A minibinder against streptococcal SecB

The target, preprotein translocase subunit SecB from Streptococcus: MDDYRAKITFSNYMVTELHYEQNSNYDFDAEKLDVDFNIKSKVQISQTNAAVSLSVICGREDNSECPFIIRVSLMGIFEYEGNIKSEEAKSLLTTNAIAILFPYLRSLVSDISGKSNIYPQYRLPLINVVAMLKENDDIEVIDIDE

The starting design, an 80-residue minibinder: GNPPPFGYDYSEEEIEAMAELAVINYQDLEGFYEDGVIDEEEFESFGARLIAAYAEQFSPEAREEFLEAFERKLEEARRR

The two are predicted to dock like this:
Amino acid sequence: MDDYRAKITFSNYMVTELHYEQNSNYDFDAEKLDVDFNIKSKVQISQTNAAVSLSVICGREDNSECPFIIRVSLMGIFEYEGNIKSEEAKSLLTTNAIAILFPYLRSLVSDISGKSNIYPQYRLPLINVVAMLKENDDIEVIDIDE
Amino acid sequence: GNPPPFGYDYSEEEIEAMAELAVINYQDLEGFYEDGVIDEEEFESFGARLIAAYAEQFSPEAREEFLEAFERKLEEARRR
């Protein structure tokens, strides 16, 4: 009772970008596909909610062993009453929220890459994405209510 | 309508690997609960959502295998 604080709940996620294109520089004689990826996250915090984005770019146009370029972005919405700017709330948003979104990001990359009808389905590797983003300092936290 | 977004056939090895990763993430959440960062209701809600995020990648048959692997691996992790 005397430890009253804002409770954070997960509402849902939405897909904010879903993009596939073939790489015109791709060498059809390539023996292997070489698709790298780069994942990043952004946490946007306002008075009544937070939006946690998780995004990936798979492939590069200048790589002749890469058959496509894929971009996928998700945004998870977290709702609360009261002030969410405590370090504990930010910790939850930069760890558990990202962990919840990663399986969906991975699935969407698999789904959209499978639509090529010519290339094998691409799957992001099973990685601890939270640990990777933190090690690379690839999580941006932004307070929106200015 | 559209094909389901999940339901790919995963090998037993892939199911085990996904369960292991889910346990790692679940234990991070559990640590927040043990440290008083979140209350029991938040822990149960976020935990269920995390498990669902992984389970939804599987066909109904593979989903049951995933959930069994998750519970076994979580029990093993708690003993350590």
């Amino acid at each position: 009772m005397d430890d009253y604080r804002a409770k954070i709940t997960f509402s849902n996620y939405m897909v904010t970008e879903l993009h596939y294109e073939q790489n015109s520089n791709y060498d059809f004689d390539a023996e292997k596909l070489d698709v790298d990826f780069n994942i990043k996250s952004k946490v946007q915090i306002s008075q009544t909610n937070a939006a946690v984005s998780l995004s990936v770019i798979c492939g590069r146009e200048d790589n002749s062993e890469c058959p496509f370029i894929i971009r996928v972005s998700l945004m998870g919405i977290f709702e609360y009453e009261g002030n969410i700017k405590s370090e504990e709330a930010k910790s939850l948003l930069t760890t558990n929220a990202i962990a919840i979104l990663f399986p969906y990001l991975r699935s969407l990359v698999s789904d959209i890459s499978g639509k090529s009808n010519i290339y094998p389905q691409y799957r992001l590797p099973l990685i601890n994405v939270v640990a990777m983003l933190k090690e690379n300092d690839d999580i941006e936290v932004i307070d929106i209510d200015e | 309508g559209n094909p389901p977004p999940f339901g790919y056939d995963y090998s037993e090895e892939e199911i085990e690997a996904m369960a292991e990763l889910a346990v790692i993430n679940y234990q991070d959440l559990e640590g927040f609960y043990e440290d008083g960062v979140i209350d029991e209701e938040e822990f149960e809600s976020f935990g269920a959502r995390l498990i669902a995020a992984y389970a939804e990648q599987f066909s109904p048959e593979a989903r049951e295998e995933f959930l069994e692997a998750f519970e076994r691996k979580l029990e093993e992790a708690r003993r350590r």

The site centered on a helical stretch of the target from Glu88 to Lys115, where nonpolar residues such as Leu92, Ala99, Ile100 and Pro103 lay among polar ones such as Thr95, Asn96 and Ser107. One flank held a positively charged loop with Arg5 and Lys7, and another held Arg123, Leu126 and Ile127. The binder met this surface with two helices and their adjoining loops. All structures and all effects of the swaps were computed, not measured. Each variant was built on the running best, initially the starting design, and compared with it.

1. With Phe32→Tyr and Tyr54→Arg, predicted binding was much weaker. In the binder's first helix, Phe32 had rested against the target's Ser91, Leu92, Thr95 and Asn96; in the second, Tyr54 had covered the target's Pro103. The variant had no reliable pose, so its contacts were unknown. Arginine may have been a poor substitute for an aromatic ring against proline, but the added hydroxyl at 32 could also have contributed.

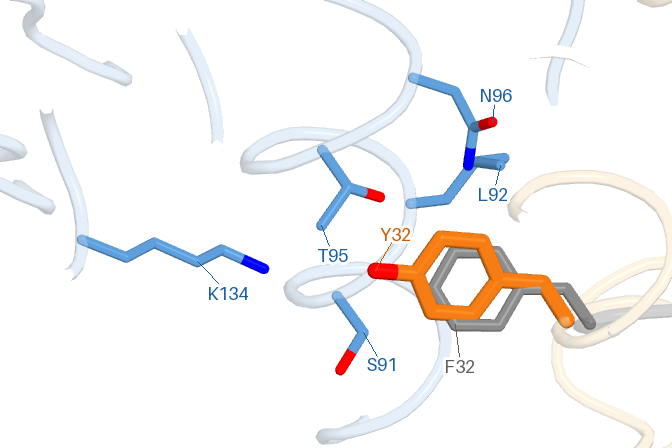
Phe32→Tyr superimposed on the earlier pose near target Ser91, Leu92, Thr95 and Asn96, with the old side chain gray, the new one orange and target residues blue. Dashes in these pictures mark polar contacts in a single prediction; the text goes by what most predictions agree on, which may be fewer bonds.

2. Ile38→Gln and Glu56→Gln made the modelled interface deteriorate sharply. Ile38, in the loop between the binder's helices, had touched the target's Leu92, while Glu56 in the second helix had hydrogen-bonded to the target's Tyr104. The variant could not be placed with confidence. Glutamine can still form hydrogen bonds, so the polar amide beside Leu92 was perhaps the greater disturbance.

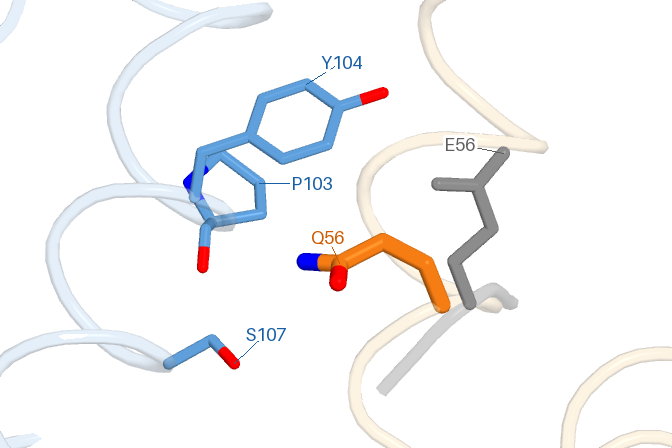
Glu56→Gln with target Pro103, Tyr104 and Ser107.

3. Leu21→Tyr with Tyr54→His was computed to be highly unfavorable. Like the leucine before it, Tyr21 in the first helix lay against the target's Leu126, Ile127 and Asn128, and His54 still met the target's Pro103. Elsewhere, binder Gln57 gained a hydrogen bond to target Arg106, and binder Glu56 stopped packing against target Tyr104. These modest shifts did not explain so large a loss.

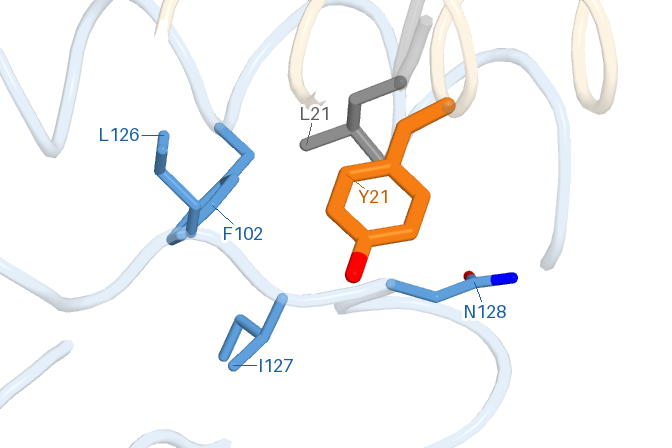
Leu21→Tyr with target Phe102, Leu126, Ile127 and Asn128.

4. After Glu42→Ile and Phe46→Tyr, computed binding fell steeply. Both positions lay in the binder's second helix. Glu42 had formed a salt bridge with the target's Arg5, touched Lys7 and accepted a hydrogen bond from the Ile8 backbone. Phe46 had occupied a largely nonpolar pocket made by the target's Ile8, Thr9, Phe10, Phe78 and Leu92. No dependable pose emerged. Isoleucine could not replace the polar contacts, and the tyrosine hydroxyl may have lacked a partner in the pocket.

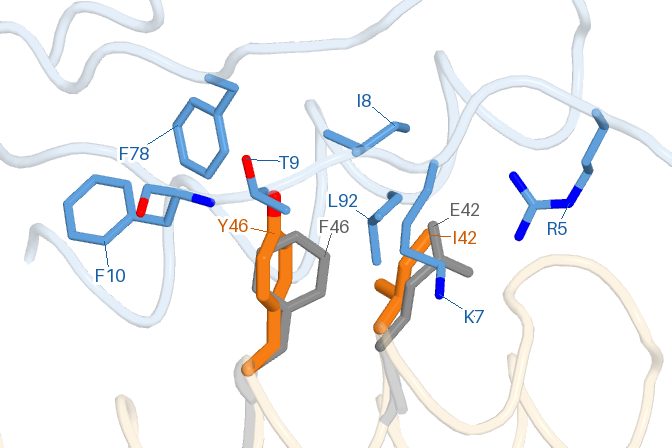
Phe46→Tyr and Glu42→Ile superimposed on the earlier pose near target Arg5, Lys7, Ile8, Phe10, Phe78 and Leu92.

5. Ile38→Leu and Leu50→Glu gave far weaker predicted binding. Ile38 had met the target's Leu92, and Leu50 in the second helix had covered the target's Ala99 and Ile100. The variant's placement was uncertain. Burying a carboxylate against nonpolar side chains is costly, which made Glu50 the likelier cause, although the altered branching at 38 was not tested alone.

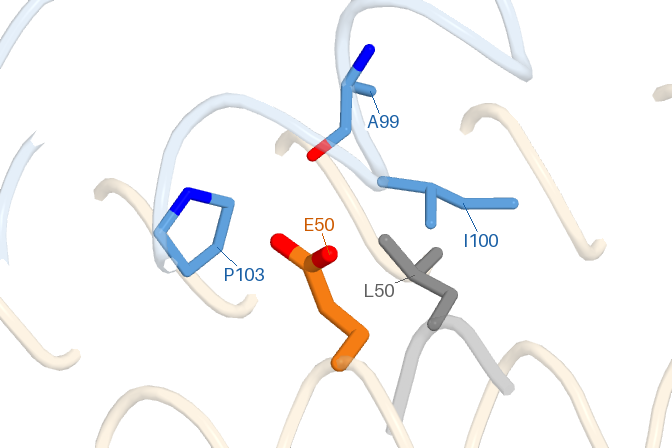
Leu50→Glu with target Ala99, Ile100 and Pro103.

6. The pair Phe6→Leu and Glu42→Arg was computed to be strongly unfavorable. Phe6, in the binder's opening loop, had made no consistent contact with the target, whereas Glu42 had paired with the target's Arg5. With no trustworthy pose, the cause could only be inferred: a positive charge at 42 would probably be repelled by the target's Arg5 and Lys7.

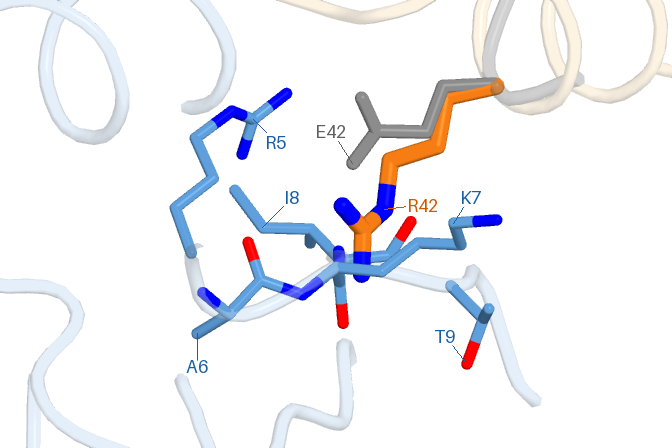
Glu42→Arg superimposed on the earlier pose near target Arg5, Ala6, Lys7 and Ile8.

7. With Pro5→Ser and Asn25→Lys, the modelled interface deteriorated severely and no clear pose remained. Pro5 in the opening loop had lacked a lasting target contact, while Asn25 in the first helix had sat against the target's Ala99. A long, charged lysine may have fitted poorly there, or losing the rigid proline may have loosened the loop.

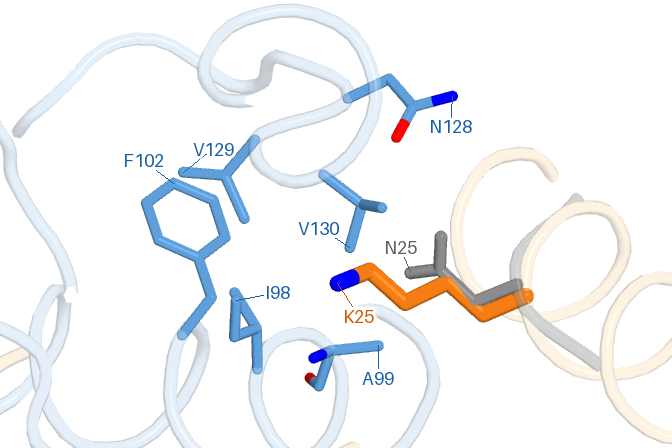
Asn25→Lys superimposed on the earlier pose near target Ala99, Phe102 and Asn128.

8. Asp9→Glu and Leu29→Phe left computed binding about the same. In the opening loop, Asp9 had only grazed the target's Arg123, and Glu9 found no regular partner. Phe29 in the first helix kept the leucine's contact with the target's Asn96 and also reached Ala99 and Ile100. The ring evidently had room, but the wider contact brought no net gain, and the starting design remained the running best.

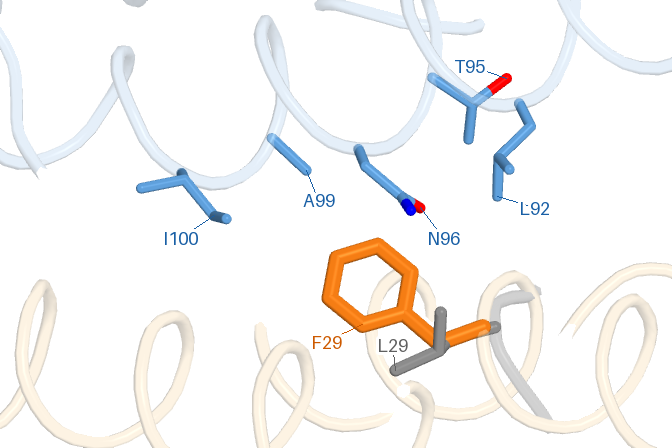
Leu29→Phe with target Asn96, Ala99 and Ile100.

9. Arg49→Ala and Phe58→Met made predicted binding stronger. Arg49 in the second helix had lain across the target's Phe10, Ile100 and Tyr104, hydrogen-bonding to the tyrosine; Ala49 touched only Ile100. Loop position 58 had no persistent target contact with either residue. Meanwhile, binder Phe46 gained contact with target Ile100, and binder Leu21 with target Phe102. Removing a bulky charge from a nonpolar surface may have let the helices settle better, though an indirect effect of Met58 was also possible. Both swaps entered the running best.

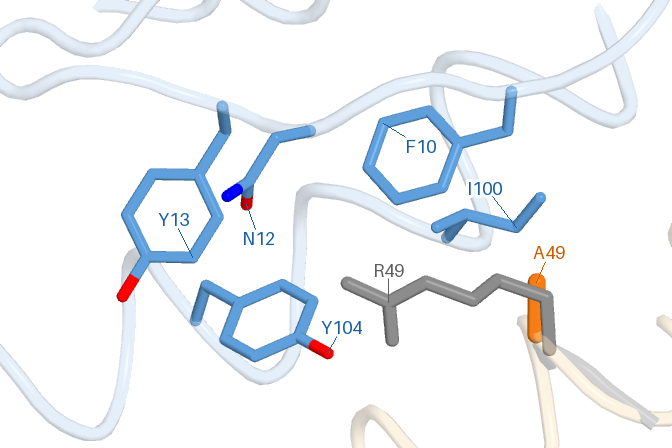
Arg49→Ala with target Phe10, Ile100 and Tyr104.

10. With Phe32→Lys and Phe46→Trp, the modelled interface improved. Lys32 retained contact with the target's Ser91 and Leu92 and made hydrogen bonds to Thr95 and Asn96, which the phenyl ring could not do. Trp46 kept the target's Ile8, Phe78, Leu92 and Ile100 as neighbors, extended to Asn96 and Ala97, and hydrogen-bonded to the Ile8 backbone. Binder Asp28 also gained a hydrogen bond to target Asn96. Each new side chain offered nonpolar surface plus a hydrogen-bond donor, which plausibly suited these mixed surroundings. Their separate contributions were unknown, and both were carried forward.

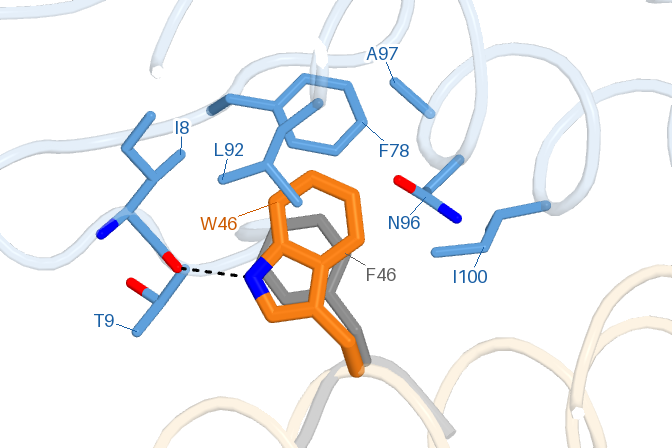
Phe46→Trp with target Ile8, Phe78, Leu92, Asn96, Ala97 and Ile100.

11. Asp39→Tyr and Gln57→Asp raised computed binding. In the loop between the helices, Asp39 had formed a salt bridge with the target's Lys7; Tyr39 instead lay along the target's Arg5 and Lys7 and hydrogen-bonded to the Arg5 backbone. Aromatic rings often pack well against these long, positive side chains. Just past the second helix, Gln57 had hydrogen-bonded to the backbone of the target's Pro103, whereas Asp57 bonded to the target's Ser107. Binder Lys32 added a hydrogen bond to target Ser91, while binder Glu56 traded its bond to target Tyr104 for simple packing. The pair joined the running best.

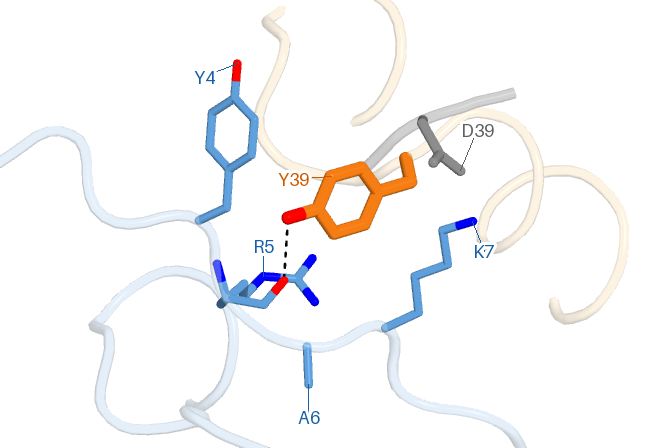
Asp39→Tyr with target Tyr4, Arg5, Ala6 and Lys7.

12. Glu41→Tyr with Glu42→Leu made predicted binding much weaker. At the start of the second helix, Glu41 had formed a salt bridge with the target's Lys7 and Glu42 with the target's Arg5. Their replacements scarcely reached the target, and the bond to its Ile8 backbone vanished. Farther away, binder Tyr8 lost its hydrogen bonds to target Asp111 and Gln121. Removing both acids may have left the basic loop poorly matched and shifted the binder.

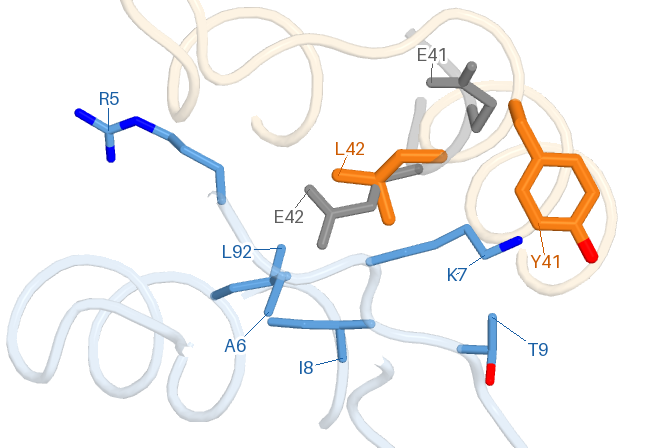
Glu42→Leu and Glu41→Tyr with target Arg5, Lys7 and Ile8.

13. Leu21→Tyr and Glu42→Gln were together computed to be unfavorable. Tyr21 again kept the leucine's contacts with the target's Leu126, Ile127 and Asn128. Gln42 hydrogen-bonded to the backbone of the target's Ala6 and Ile8 but, being neutral, gave up the salt bridge to Arg5. The backbone of binder Val37 also lost its bond to target Arg5. Since Tyr21 had appeared in an earlier setback, the lost charge could not be assumed responsible.

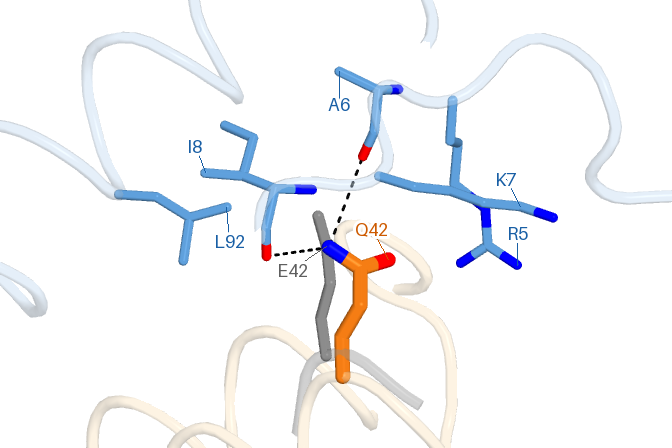
Glu42→Gln with target Arg5, Ala6, Lys7 and Ile8.

14. Computed binding dropped sharply with Leu29→Tyr and Glu42→Asp. Tyr29 kept the contact with the target's Asn96 and added Leu92. Asp42 preserved the negative charge but touched only the target's Lys7, apparently being too short to reach Arg5 or the Ile8 backbone. Binder Tyr8 also lost its contacts with target Ser110, Asp111 and Gln121. Phenylalanine had been tolerated at 29, so the new hydroxyl was another possible cause.

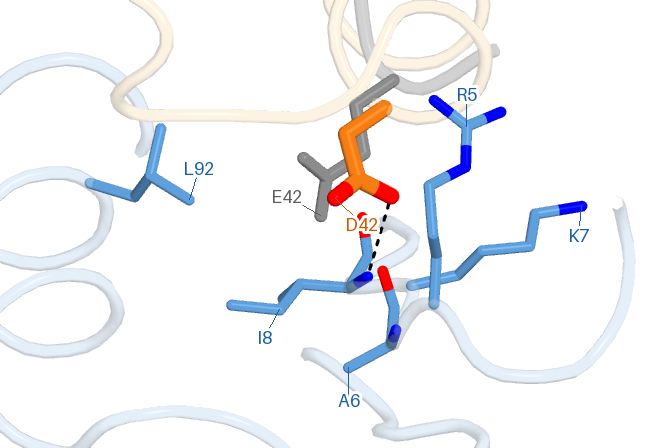
Glu42→Asp with target Arg5, Lys7 and Ile8.

15. The modelled interface deteriorated with Glu42→Ser and Leu50→Gly. Ser42 only brushed the target loop that glutamate had held. Gly50 gave up the leucine's contact with the target's Ala99 and hardly met Ile100, and binder Tyr8 again lost its bonds to target Asp111 and Gln121. Glycine probably left a gap over the nonpolar patch and may also have weakened the second helix.

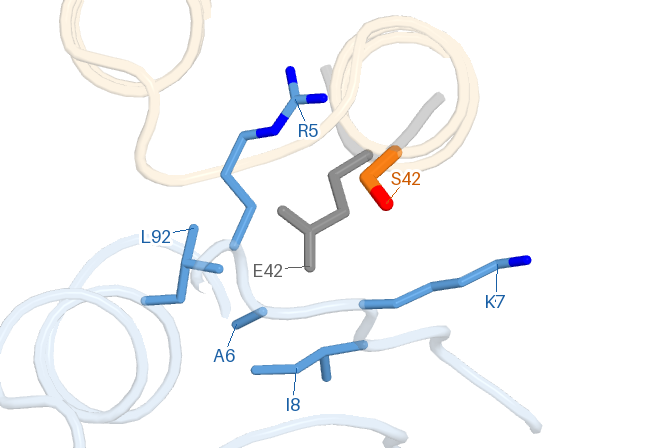
Glu42→Ser with target Arg5, Ala6, Lys7 and Ile8.

16. Tyr39→Asp and Glu42→Val left predicted binding essentially unchanged. Asp39 made only marginal contact with the target's Arg5 and Lys7, losing the tyrosine's packing and backbone bond. Val42 touched the target's Lys7 but formed neither of glutamate's polar links. The contacts did not explain why these losses were tolerated. Restoring an acid at 39 may have offset removing one at 42; in any case, Glu42 was not indispensable. The running best was retained.

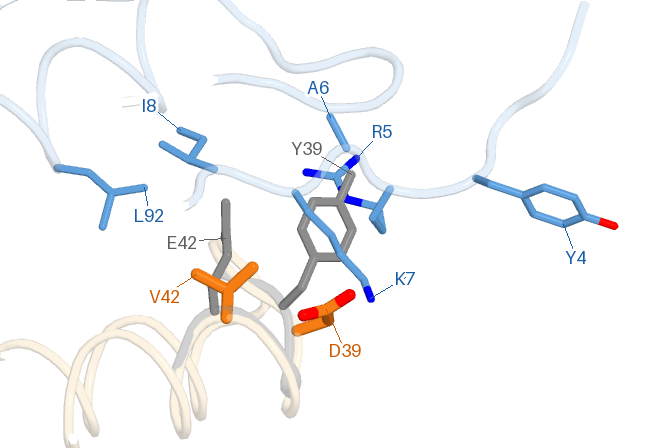
Glu42→Val and Tyr39→Asp with target Arg5, Lys7 and Ile8.

17. Asn25→Gly with Lys32→Glu was computed to be very unfavorable. Gly25 lost the contact with the target's Ala99 and only skimmed Asn96. Glu32 rested on the target's Leu92 without any of lysine's hydrogen bonds to Ser91, Thr95 and Asn96. Binder Leu50 also left target Ala99, and binder Asp57 came close to the like-charged target Asp111. The lost bonds and a helix made more flexible by glycine could both have disturbed the fit.

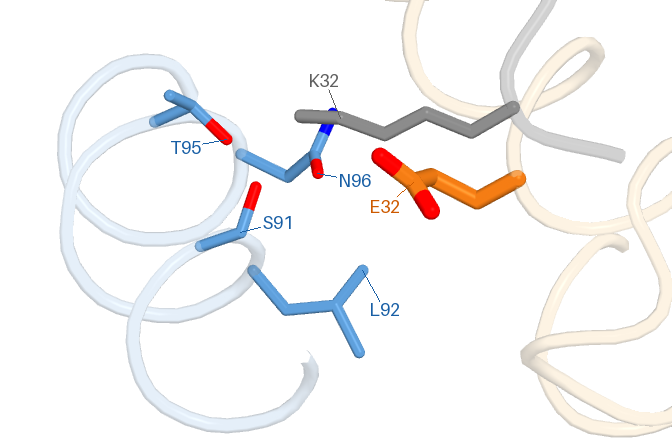
Lys32→Glu with target Ser91, Leu92, Thr95 and Asn96.

The best design overall was variant 11: GNPPPFGYDYSEEEIEAMAELAVINYQDLEGKYEDGVIYEEEFESWGAALIAAYAEDMSPEAREEFLEAFERKLEEARRR

It carried Phe32→Lys, Asp39→Tyr, Phe46→Trp, Arg49→Ala, Gln57→Asp and Phe58→Met. Its interface was modelled with confidence, and its predicted binding was far stronger than that of the starting design.

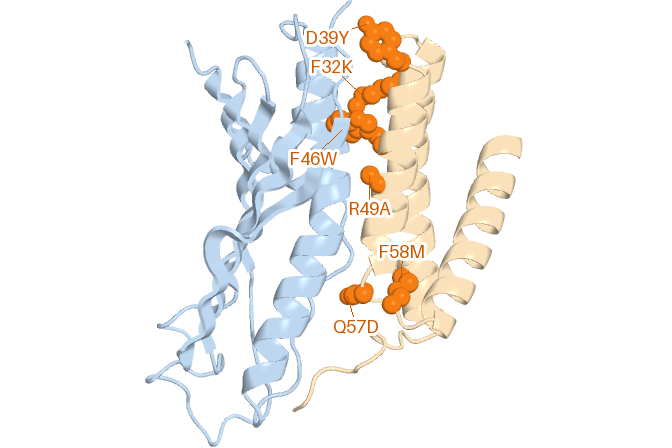
The whole final complex, with the target pale blue, the binder pale orange and side chains that differ from the start as orange spheres.

Because every swap came with a partner, the preferences at single positions remained inferences. At the center, the predictions favored a large aromatic with a hydrogen-bond donor at binder position 46: tryptophan filled the pocket around the target's Ile8, Phe78, Leu92 and Ile100. They favored a small residue at 49 and leucine at 50 over the target's Ile100, and lysine at 32 to engage the target's Ser91, Thr95 and Asn96. Binder Leu21, Asn25, Ile38 and Tyr54, facing the target's Leu126, Ala99, Leu92 and Pro103 respectively, were best left in place.

At the edges, the predictions favored acids near the target's Arg5 and Lys7, with glutamates at binder positions 41 and 42 and tyrosine at 39, although Asp39 with Val42 did about as well. They also favored a short hydrogen-bond acceptor at 57 for the target's Ser107, and a pose that kept binder Tyr8 bonded to the target's Asp111 and Gln121. The choices to avoid, judging by the computed losses, were a positive charge at 42, removal of both glutamates at 41 and 42, an acid at 32 or 50, glycine at 25 or 50, and tyrosine at 21, 29, 32 or 46.